# Fitting a nanobody to the strands of a DUF306 protein

A surface made largely of β-strands poses a particular chemical problem. This one mixes greasy side chains with long, charged arginines and exposed backbone, so a binder has to cover nonpolar patches without stranding polar groups. The target is a DUF306 domain-containing protein from Neoroseomonas, and the binder is a 118-residue nanobody.

Target sequence: MPLSRRSAMLACLALTAAPAAFAQAPSNLSGHWRTDAIGAARLPATPHPDITFGAEGRAYGSSGCSRFMGGFTLDGAALRFDPIAGTRMACEPPAMEVEQRFLDALAAVRGWRLEGPALLLTDGTGATVLRLLRAEAG

Starting nanobody: QVKLEESGGGLVQAGGSLRLSCAASGRTFSIELMGWFRQTPGKERELVAAISWSNGGTHYADSVKGRFTISRDNAKSTVYLQMNSLKPEDTAVYYCAAGLENDPDQYWGPGTQVTVSS

Structure prediction before any mutation:
Amino acid sequence: MPLSRRSAMLACLALTAAPAAFAQAPSNLSGHWRTDAIGAARLPATPHPDITFGAEGRAYGSSGCSRFMGGFTLDGAALRFDPIAGTRMACEPPAMEVEQRFLDALAAVRGWRLEGPALLLTDGTGATVLRLLRAEAG
Amino acid sequence: QVKLEESGGGLVQAGGSLRLSCAASGRTFSIELMGWFRQTPGKERELVAAISWSNGGTHYADSVKGRFTISRDNAKSTVYLQMNSLKPEDTAVYYCAAGLENDPDQYWGPGTQVTVSS
Repeated sequence: MPLSRRSAMLACLALTAAPAAFAQAPSNLSGHWRTDAIGAARLPATPHPDITFGAEGRAYGSSGCSRFMGGFTLDGAALRFDPIAGTRMACEPPAMEVEQRFLDALAAVRGWRLEGPALLLTDGTGATVLRLLRAEAG
Repeated sequence: QVKLEESGGGLVQAGGSLRLSCAASGRTFSIELMGWFRQTPGKERELVAAISWSNGGTHYADSVKGRFTISRDNAKSTVYLQMNSLKPEDTAVYYCAAGLENDPDQYWGPGTQVTVSS
């Protein structure tokens, strides 16, 4: 069943108001994605951060330098990440810069949409902050 | 691959304390990040705390800062969550999670119930 209309109908239950008692990301969002671009800039050959939208609002992956984990909430096209925990390891400068840009972009995400094979994560103005493609095997 | 096993859950009165443990076995030398999530029926799932395996850096959800402390024992491949000043809203199943170097999967324990009575 599509998620967006049901969320509106559940507004009255609010009352106890879990703002995002979302079950699972829809199938066209869930799964494993690899970053193609951060903002307008394409990434170097490596590293390419990746993210999995897992069950029950769990997000995890690699920022290119280190692992991260956290949560997300989803309401239709609205998407927001909770603060992300990562290892914050010291890495070579190219990877460390990519990590910083990737994590900053995740913090700015407010929405998502698909454009062909690409997942676009967008900020509060609608600007694309991350462009991702489905990762191998999944 | 790693296997994770939580222990230390149970029933406790509000204001009390519990200490959870999560022991990892298998390819533990590849662990980069371990943490705790919790799930309450009818409420959103939450990352509670996480710790970097290499440098010990920690992260906490705002709802638990100042009350919960995550720590690690690398020799035992174990992470701990000390939970103090517990509140009824801390009642949940607590799941241990681990991320490994060069592995896209995240590994999960079966969970341990924590119940805080008023």

Every structure and every effect on binding described here is computed, not measured. Residues are numbered sequentially along each chain, without an antibody numbering scheme. Edits always refer to the binder, and each candidate is built from and compared with the working design, the best so far.

## Candidate 1

D103→Y + D105→S removes two acids from CDR3. D103 makes a backbone hydrogen bond to target R67, while D105 only grazes target Y60 and R67.

The pair is predicted to diminish binding, and the model cannot place the nanobody reliably. Losing negative charge near an arginine may contribute, but the edits cannot be separated.

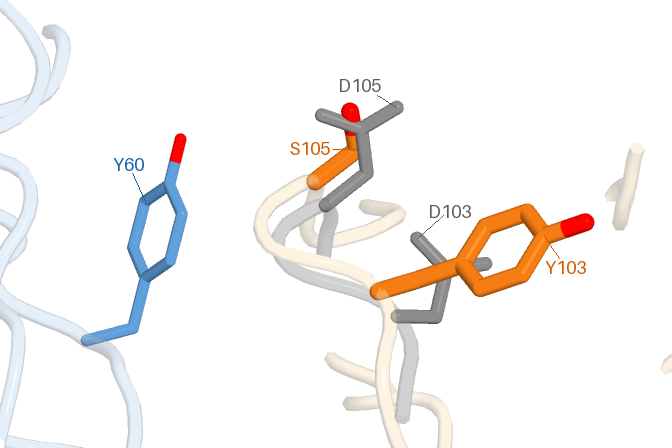
D103→Y + D105→S near target Y60, with old side chains gray, new ones orange and target residues blue. The close-ups each come from a single predicted structure, whose polar contacts are dashed; the text counts only contacts that most of the models share.

## Candidate 2

L33→G + S54→N alters CDR1 and CDR2. L33 rests against target R67, F68, M69 and T87, whereas S54 just reaches target M89.

This candidate is predicted to bind far worse, with no trustworthy arrangement of the complex. Glycine probably leaves a gap where leucine covers nonpolar surface.

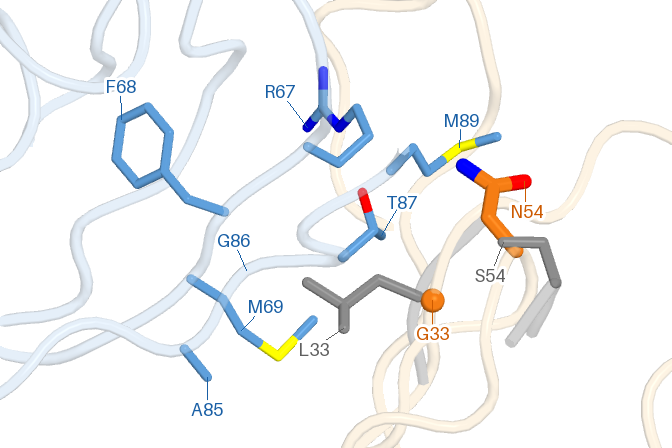
L33→G + S54→N, overlaid on the working design's pose, with target R67, F68, M69, T87 and M89.

## Candidate 3

L33→E + S54→F puts an acid in place of the leucine beside target F68 and M69, and a ring in place of the serine near target M89.

The combination is predicted to be very harmful, and its placement is uncertain. Burying a carboxylate against nonpolar side chains is a plausible cost, though the phenylalanine may also interfere.

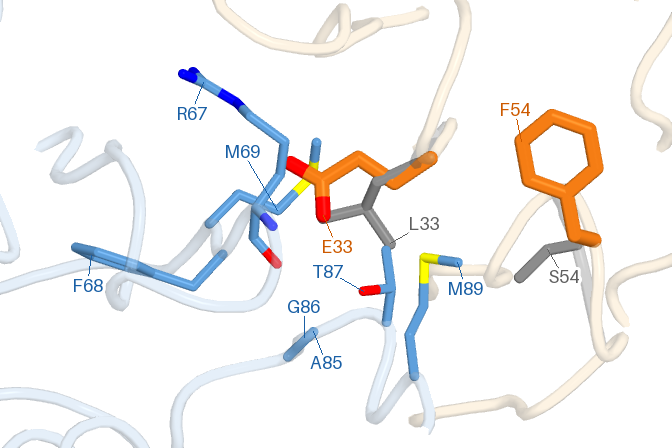
L33→E + S54→F, overlaid on the working design's pose, with target F68, M69, T87 and M89.

## Candidate 4

In N55→Q + A97→V, both side chains grow. N55 in CDR2 hydrogen-bonds to the backbone of target T87 and R88, and A97 in CDR3 touches target M69.

The nanobody is predicted to bind worse, and no dependable complex emerges. Glutamine may overshoot the backbone partners, or valine may crowd the methionine.

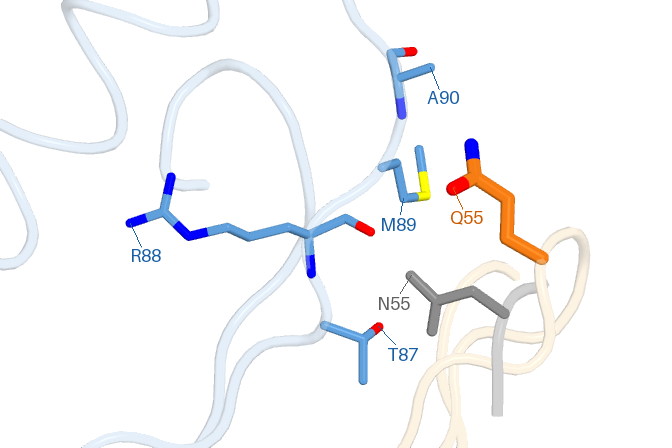
N55→Q beside target T87, R88 and M89.

## Candidate 5

G35→K + D103→E adds a long cation in CDR1, where glycine skims target M69, and lengthens the acid whose backbone bonds to target R67.

These edits are predicted to diminish binding sharply, leaving the docking unresolved. Lysine is the likelier cause, since it brings bulk and charge next to the methionine.

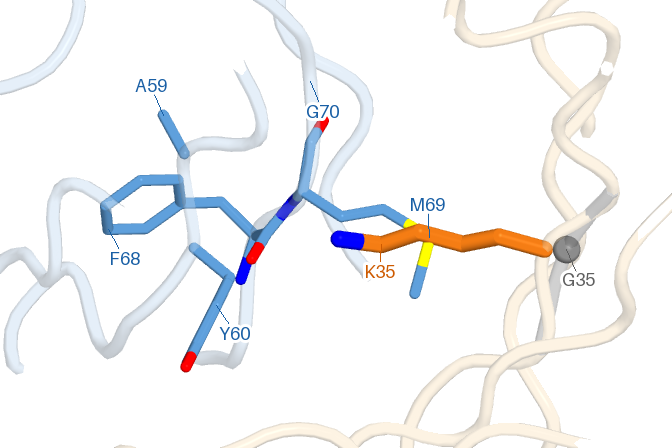
G35→K, overlaid on the working design's pose, with target Y60, F68, M69 and G70.

## Candidate 6

L33→I + Q106→A reshapes the leucine lying on target R67, F68, M69 and T87. It also trims a CDR3 glutamine that contacts target Y60 and M69.

This pair is predicted to be harmful, and the model settles on no convincing pose. Alanine may uncover the tyrosine and methionine, although isoleucine could share the blame.

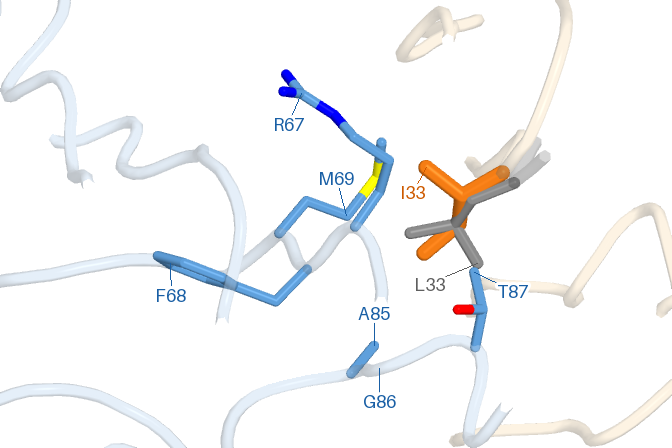
L33→I among target R67, F68, M69 and T87.

## Candidate 7

E32→D + G35→N makes two changes in CDR1. E32 leans on target R67 and hydrogen-bonds to its backbone, and G35 lies at the edge of target M69.

The candidate is predicted to bind much worse, with no reliable geometry to inspect. Aspartate may fall short of its partner. Alternatively, since both replacements of G35 accompany large predicted losses, that position may lack room for them.

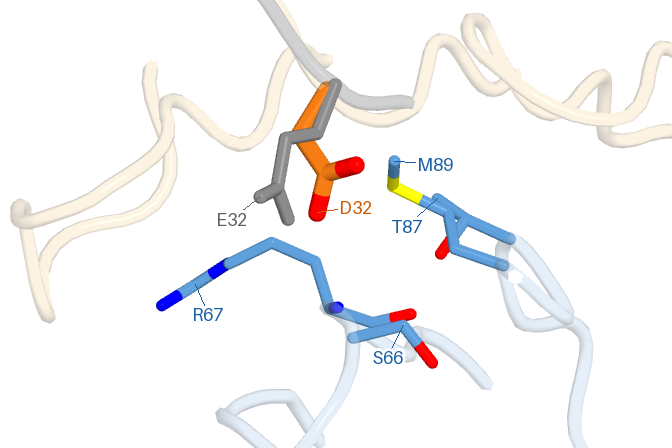
E32→D, overlaid on the working design's pose, with target S66, R67 and T87.

## Candidate 8

E32→S + L33→M shortens and neutralizes the glutamate at target R67, and gives a more flexible side chain to the position over target F68 and M69.

Together they are predicted to diminish binding, and the pose is doubtful. Methionine preserves the nonpolar character, so the lost glutamate seems the more probable cause.

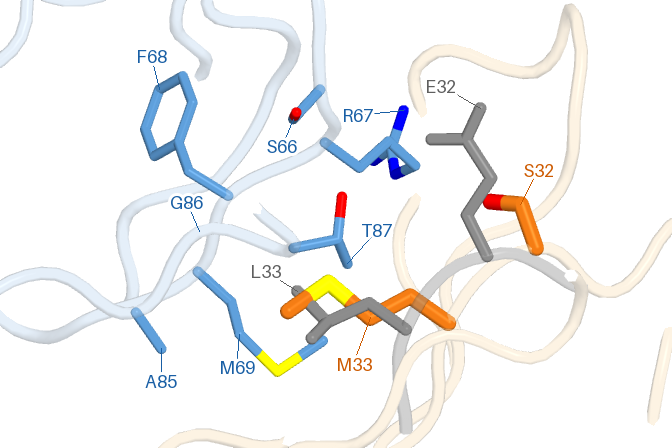
E32→S + L33→M with target R67, F68, M69 and T87.

## Candidate 9

S52→A + G99→L removes a CDR2 hydroxyl and adds a CDR3 side chain. S52 touches target T87 and hydrogen-bonds to its backbone, while G99 has only slight contact with target R67 and M69.

This pair is predicted to boost binding greatly and becomes the working design. L99 nestles against target Y60, R67, F68 and M69, and A52 still touches T87 without the hydrogen bond. Binder E32 gains a salt bridge to target R67, and binder L100 a backbone hydrogen bond to it. Binder R45 loses contact with target R58, as do binder L47 and Q106 with M69. Filling vacant nonpolar space with leucine is the likely gain, though neither edit is tested alone.

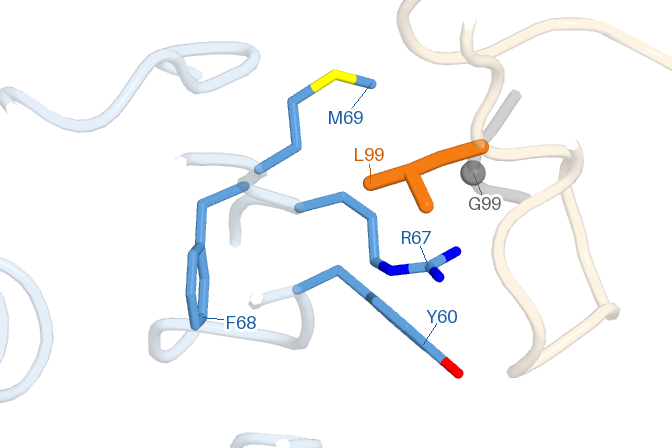
G99→L with target Y60, R67, F68 and M69.

## Candidate 10

L33→I + Q106→M offers two nonpolar replacements. L33 now lies on target F68, M69, G86 and T87, and Q106 on target Y60.

The pair is predicted to be harmless but no improvement, so it is not kept. I33 retains leucine's partners and adds R67, while M106 reaches target R58, Y60 and M69. Extra contact need not mean better predicted binding, and isoleucine appears acceptable in this setting.

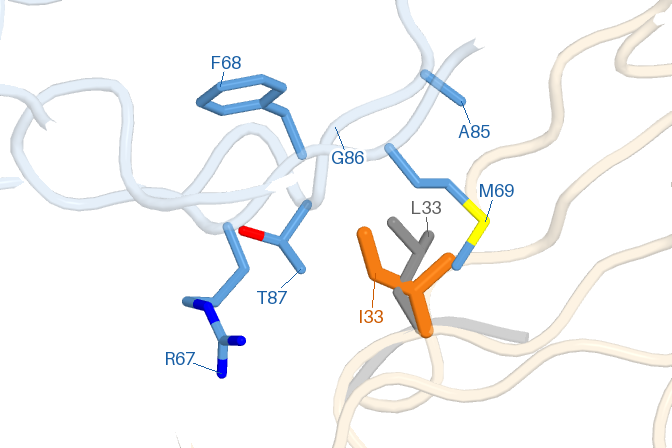
L33→I against target R67, F68, M69, G86 and T87.

## Candidate 11

L33→F + L99→I changes both leucines that meet target F68 and M69. L33 also touches target G86 and T87, and L99 target Y60 and R67.

This candidate is predicted to bind far worse and cannot be positioned with confidence. Both replacements are nonpolar, which suggests a problem of shape: a ring too large, a branch too near the backbone, or both.

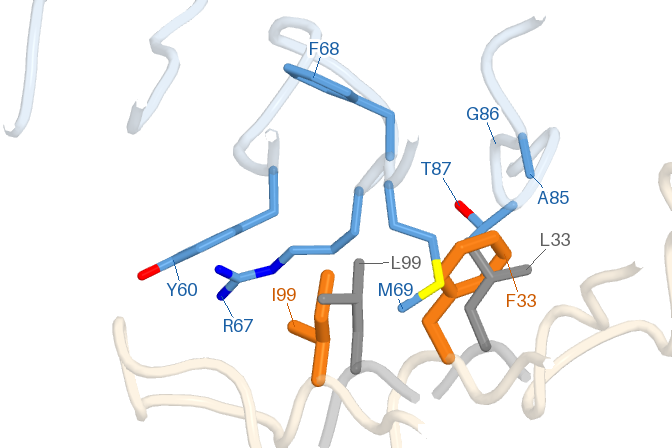
L33→F + L99→I with target Y60, R67, F68, M69 and T87.

## Candidate 12

H59→F + P104→W introduces two nonpolar aromatics. H59 in CDR2 contacts target P83 and A85, and P104 in CDR3 brushes target Y60 and R67.

The edits are predicted to be helpful, and both enter the working design. F59 covers target P83, I84 and A85. W104 extends to target H32 and T52 and makes a backbone hydrogen bond to R67, while binder L47 regains target M69. Phenylalanine probably suits its greasy patch better than histidine, and tryptophan widens the interface, but their shares are unknown.

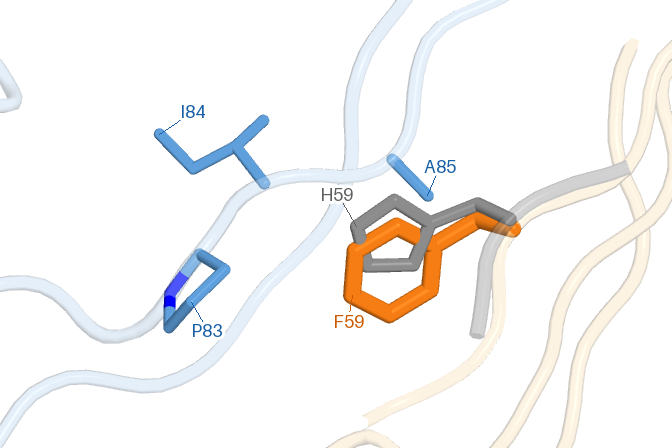
H59→F over target P83, I84 and A85.

## Candidate 13

L33→Q + L99→Y places an amide and a phenol where the two leucines cover target F68 and M69.

The exchange is predicted to diminish binding severely, and no credible complex results. Glutamine may be too polar for this surface, and tyrosine too big for the space by target Y60 and R67.

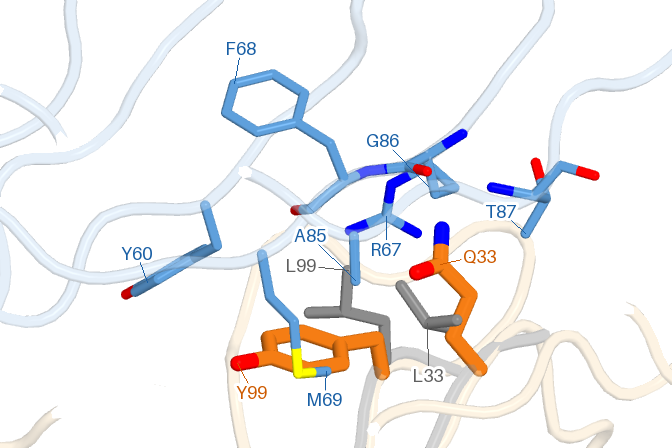
L33→Q + L99→Y, overlaid on the working design's pose, with target Y60, R67, F68 and M69.

## Candidate 14

L33→M + D103→E swaps the leucine on target F68, M69, G86 and T87, and extends the aspartate linked through its backbone to target R67.

The candidate is predicted to bind about equally well, and the working design stays. M33 trades F68 for target A85, while E103 keeps the backbone bond, which needs no particular side chain. This tolerance supports the suspicion that the partner edits drive the predicted losses in candidates 5 and 8.

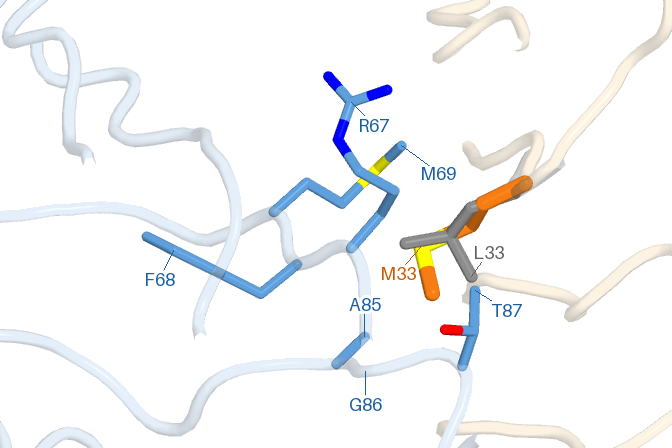
L33→M with target F68, M69, A85, G86 and T87.

## Candidate 15

F59→N + L99→V shrinks two nonpolar side chains. F59 lies across target P83, I84 and A85, and L99 sits among target Y60, R67, F68 and M69.

The pair is predicted to be very harmful, with the binding mode left unclear. Asparagine is a poor chemical match for its patch, and valine probably lacks leucine's reach.

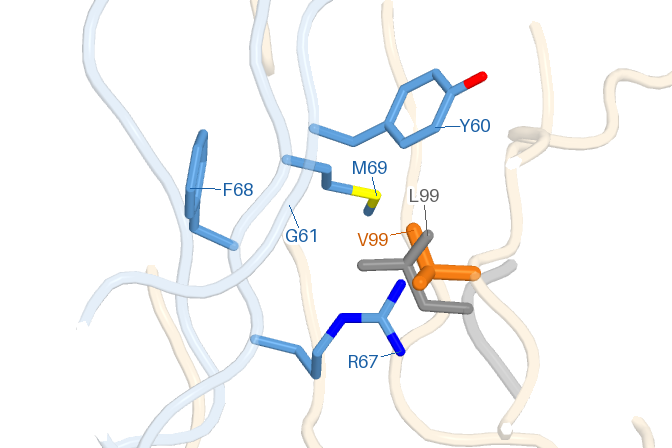
L99→V with target Y60, R67, F68 and M69.

## Candidate 16

E32→K + L33→M reverses the charge that pairs with target R67, and again replaces the leucine on target F68, M69, G86 and T87.

This design is predicted to bind much worse. K32 still touches R67, but the salt bridge is gone, and M33 makes the same contacts as in candidate 14. Since methionine is tolerated there, the likely cause is an attraction turned into a repulsion.

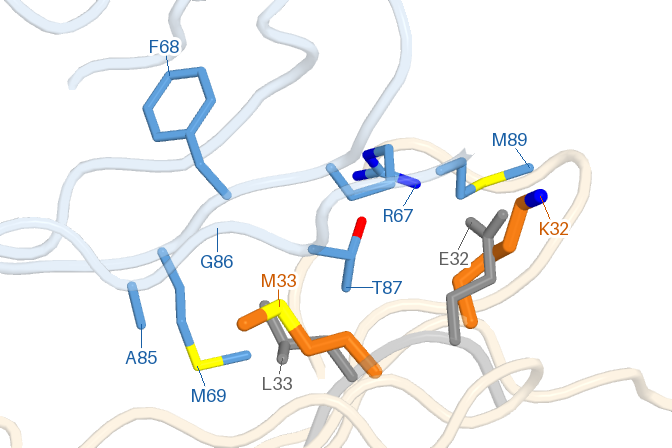
E32→K + L33→M with target R67, M69, A85 and T87.

## Candidate 17

E32→Q + L99→W neutralizes the salt-bridge partner of target R67 and enlarges the leucine beside target Y60, R67, F68 and M69.

These edits are predicted to diminish binding heavily, and the model finds no secure placement. Glutamine cannot form the ion pair, and tryptophan may overfill the space. Either could account for the result.

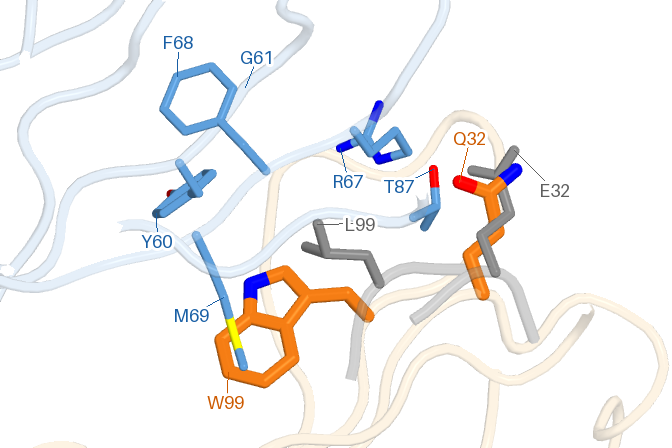
E32→Q + L99→W with target Y60, R67, F68 and M69.

## Candidate 18

W104→Y + Q106→Y puts two tyrosines into CDR3. W104 contacts target H32 and T52 and bonds through its backbone to R67, while Q106 touches target Y60.

The candidate is predicted to bind far worse. Y104 gives up those interactions and only grazes target D50, Y60 and R67, and binder D105 loses a hydrogen bond to Y60. Y106 contacts target R58, Y60 and M69 and bonds to the G70 backbone, apparently without compensating. The loss may come from removing tryptophan or from the bulkier residue 106 shifting the loop.

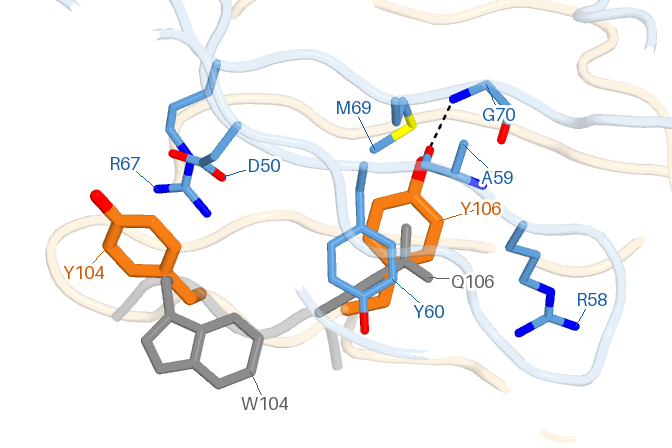
W104→Y + Q106→Y with target D50, R58, Y60, R67, M69 and G70.

## What the predictions favor

The best design is candidate 12, carrying S52→A + H59→F + G99→L + P104→W. It is predicted to bind far better than the starting nanobody, and its modelled interface is moderately confident.

Final nanobody: QVKLEESGGGLVQAGGSLRLSCAASGRTFSIELMGWFRQTPGKERELVAAIAWSNGGTFYADSVKGRFTISRDNAKSTVYLQMNSLKPEDTAVYYCAALLENDWDQYWGPGTQVTVSS

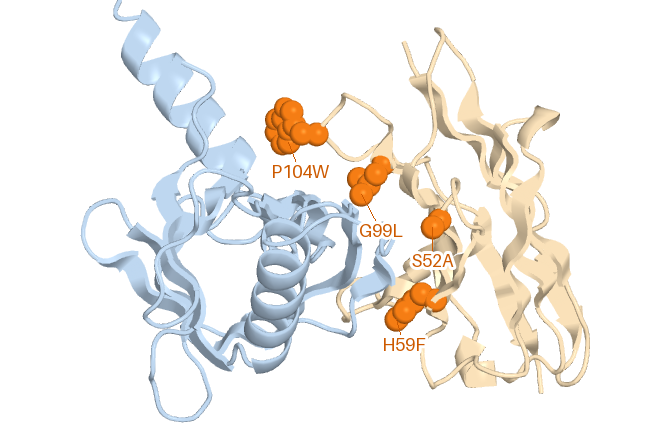
The final complex, with the target pale blue, the binder pale orange and side chains that differ from the start shown as orange spheres.

The predictions favor medium-sized nonpolar side chains around target F68 and M69. Binder position 99 does best with leucine, while position 33 accepts leucine, isoleucine or methionine. Framework F37 and L47, together with A97, complete the cover over M69.

Target R67 calls for glutamate at binder position 32, supported by backbone hydrogen bonds from CDR3. Farther out, the favored binder has phenylalanine at 59 over target P83 to A85, tryptophan at 104 against target H32 and T52, and A52 and N55 beside target T87.

The choices to avoid are lysine at binder position 32, lysine or asparagine at 35, glycine, polar or aromatic residues at 33, and β-branched or aromatic residues at 99. Because every edit comes paired with another, these remain inferences about predicted binding.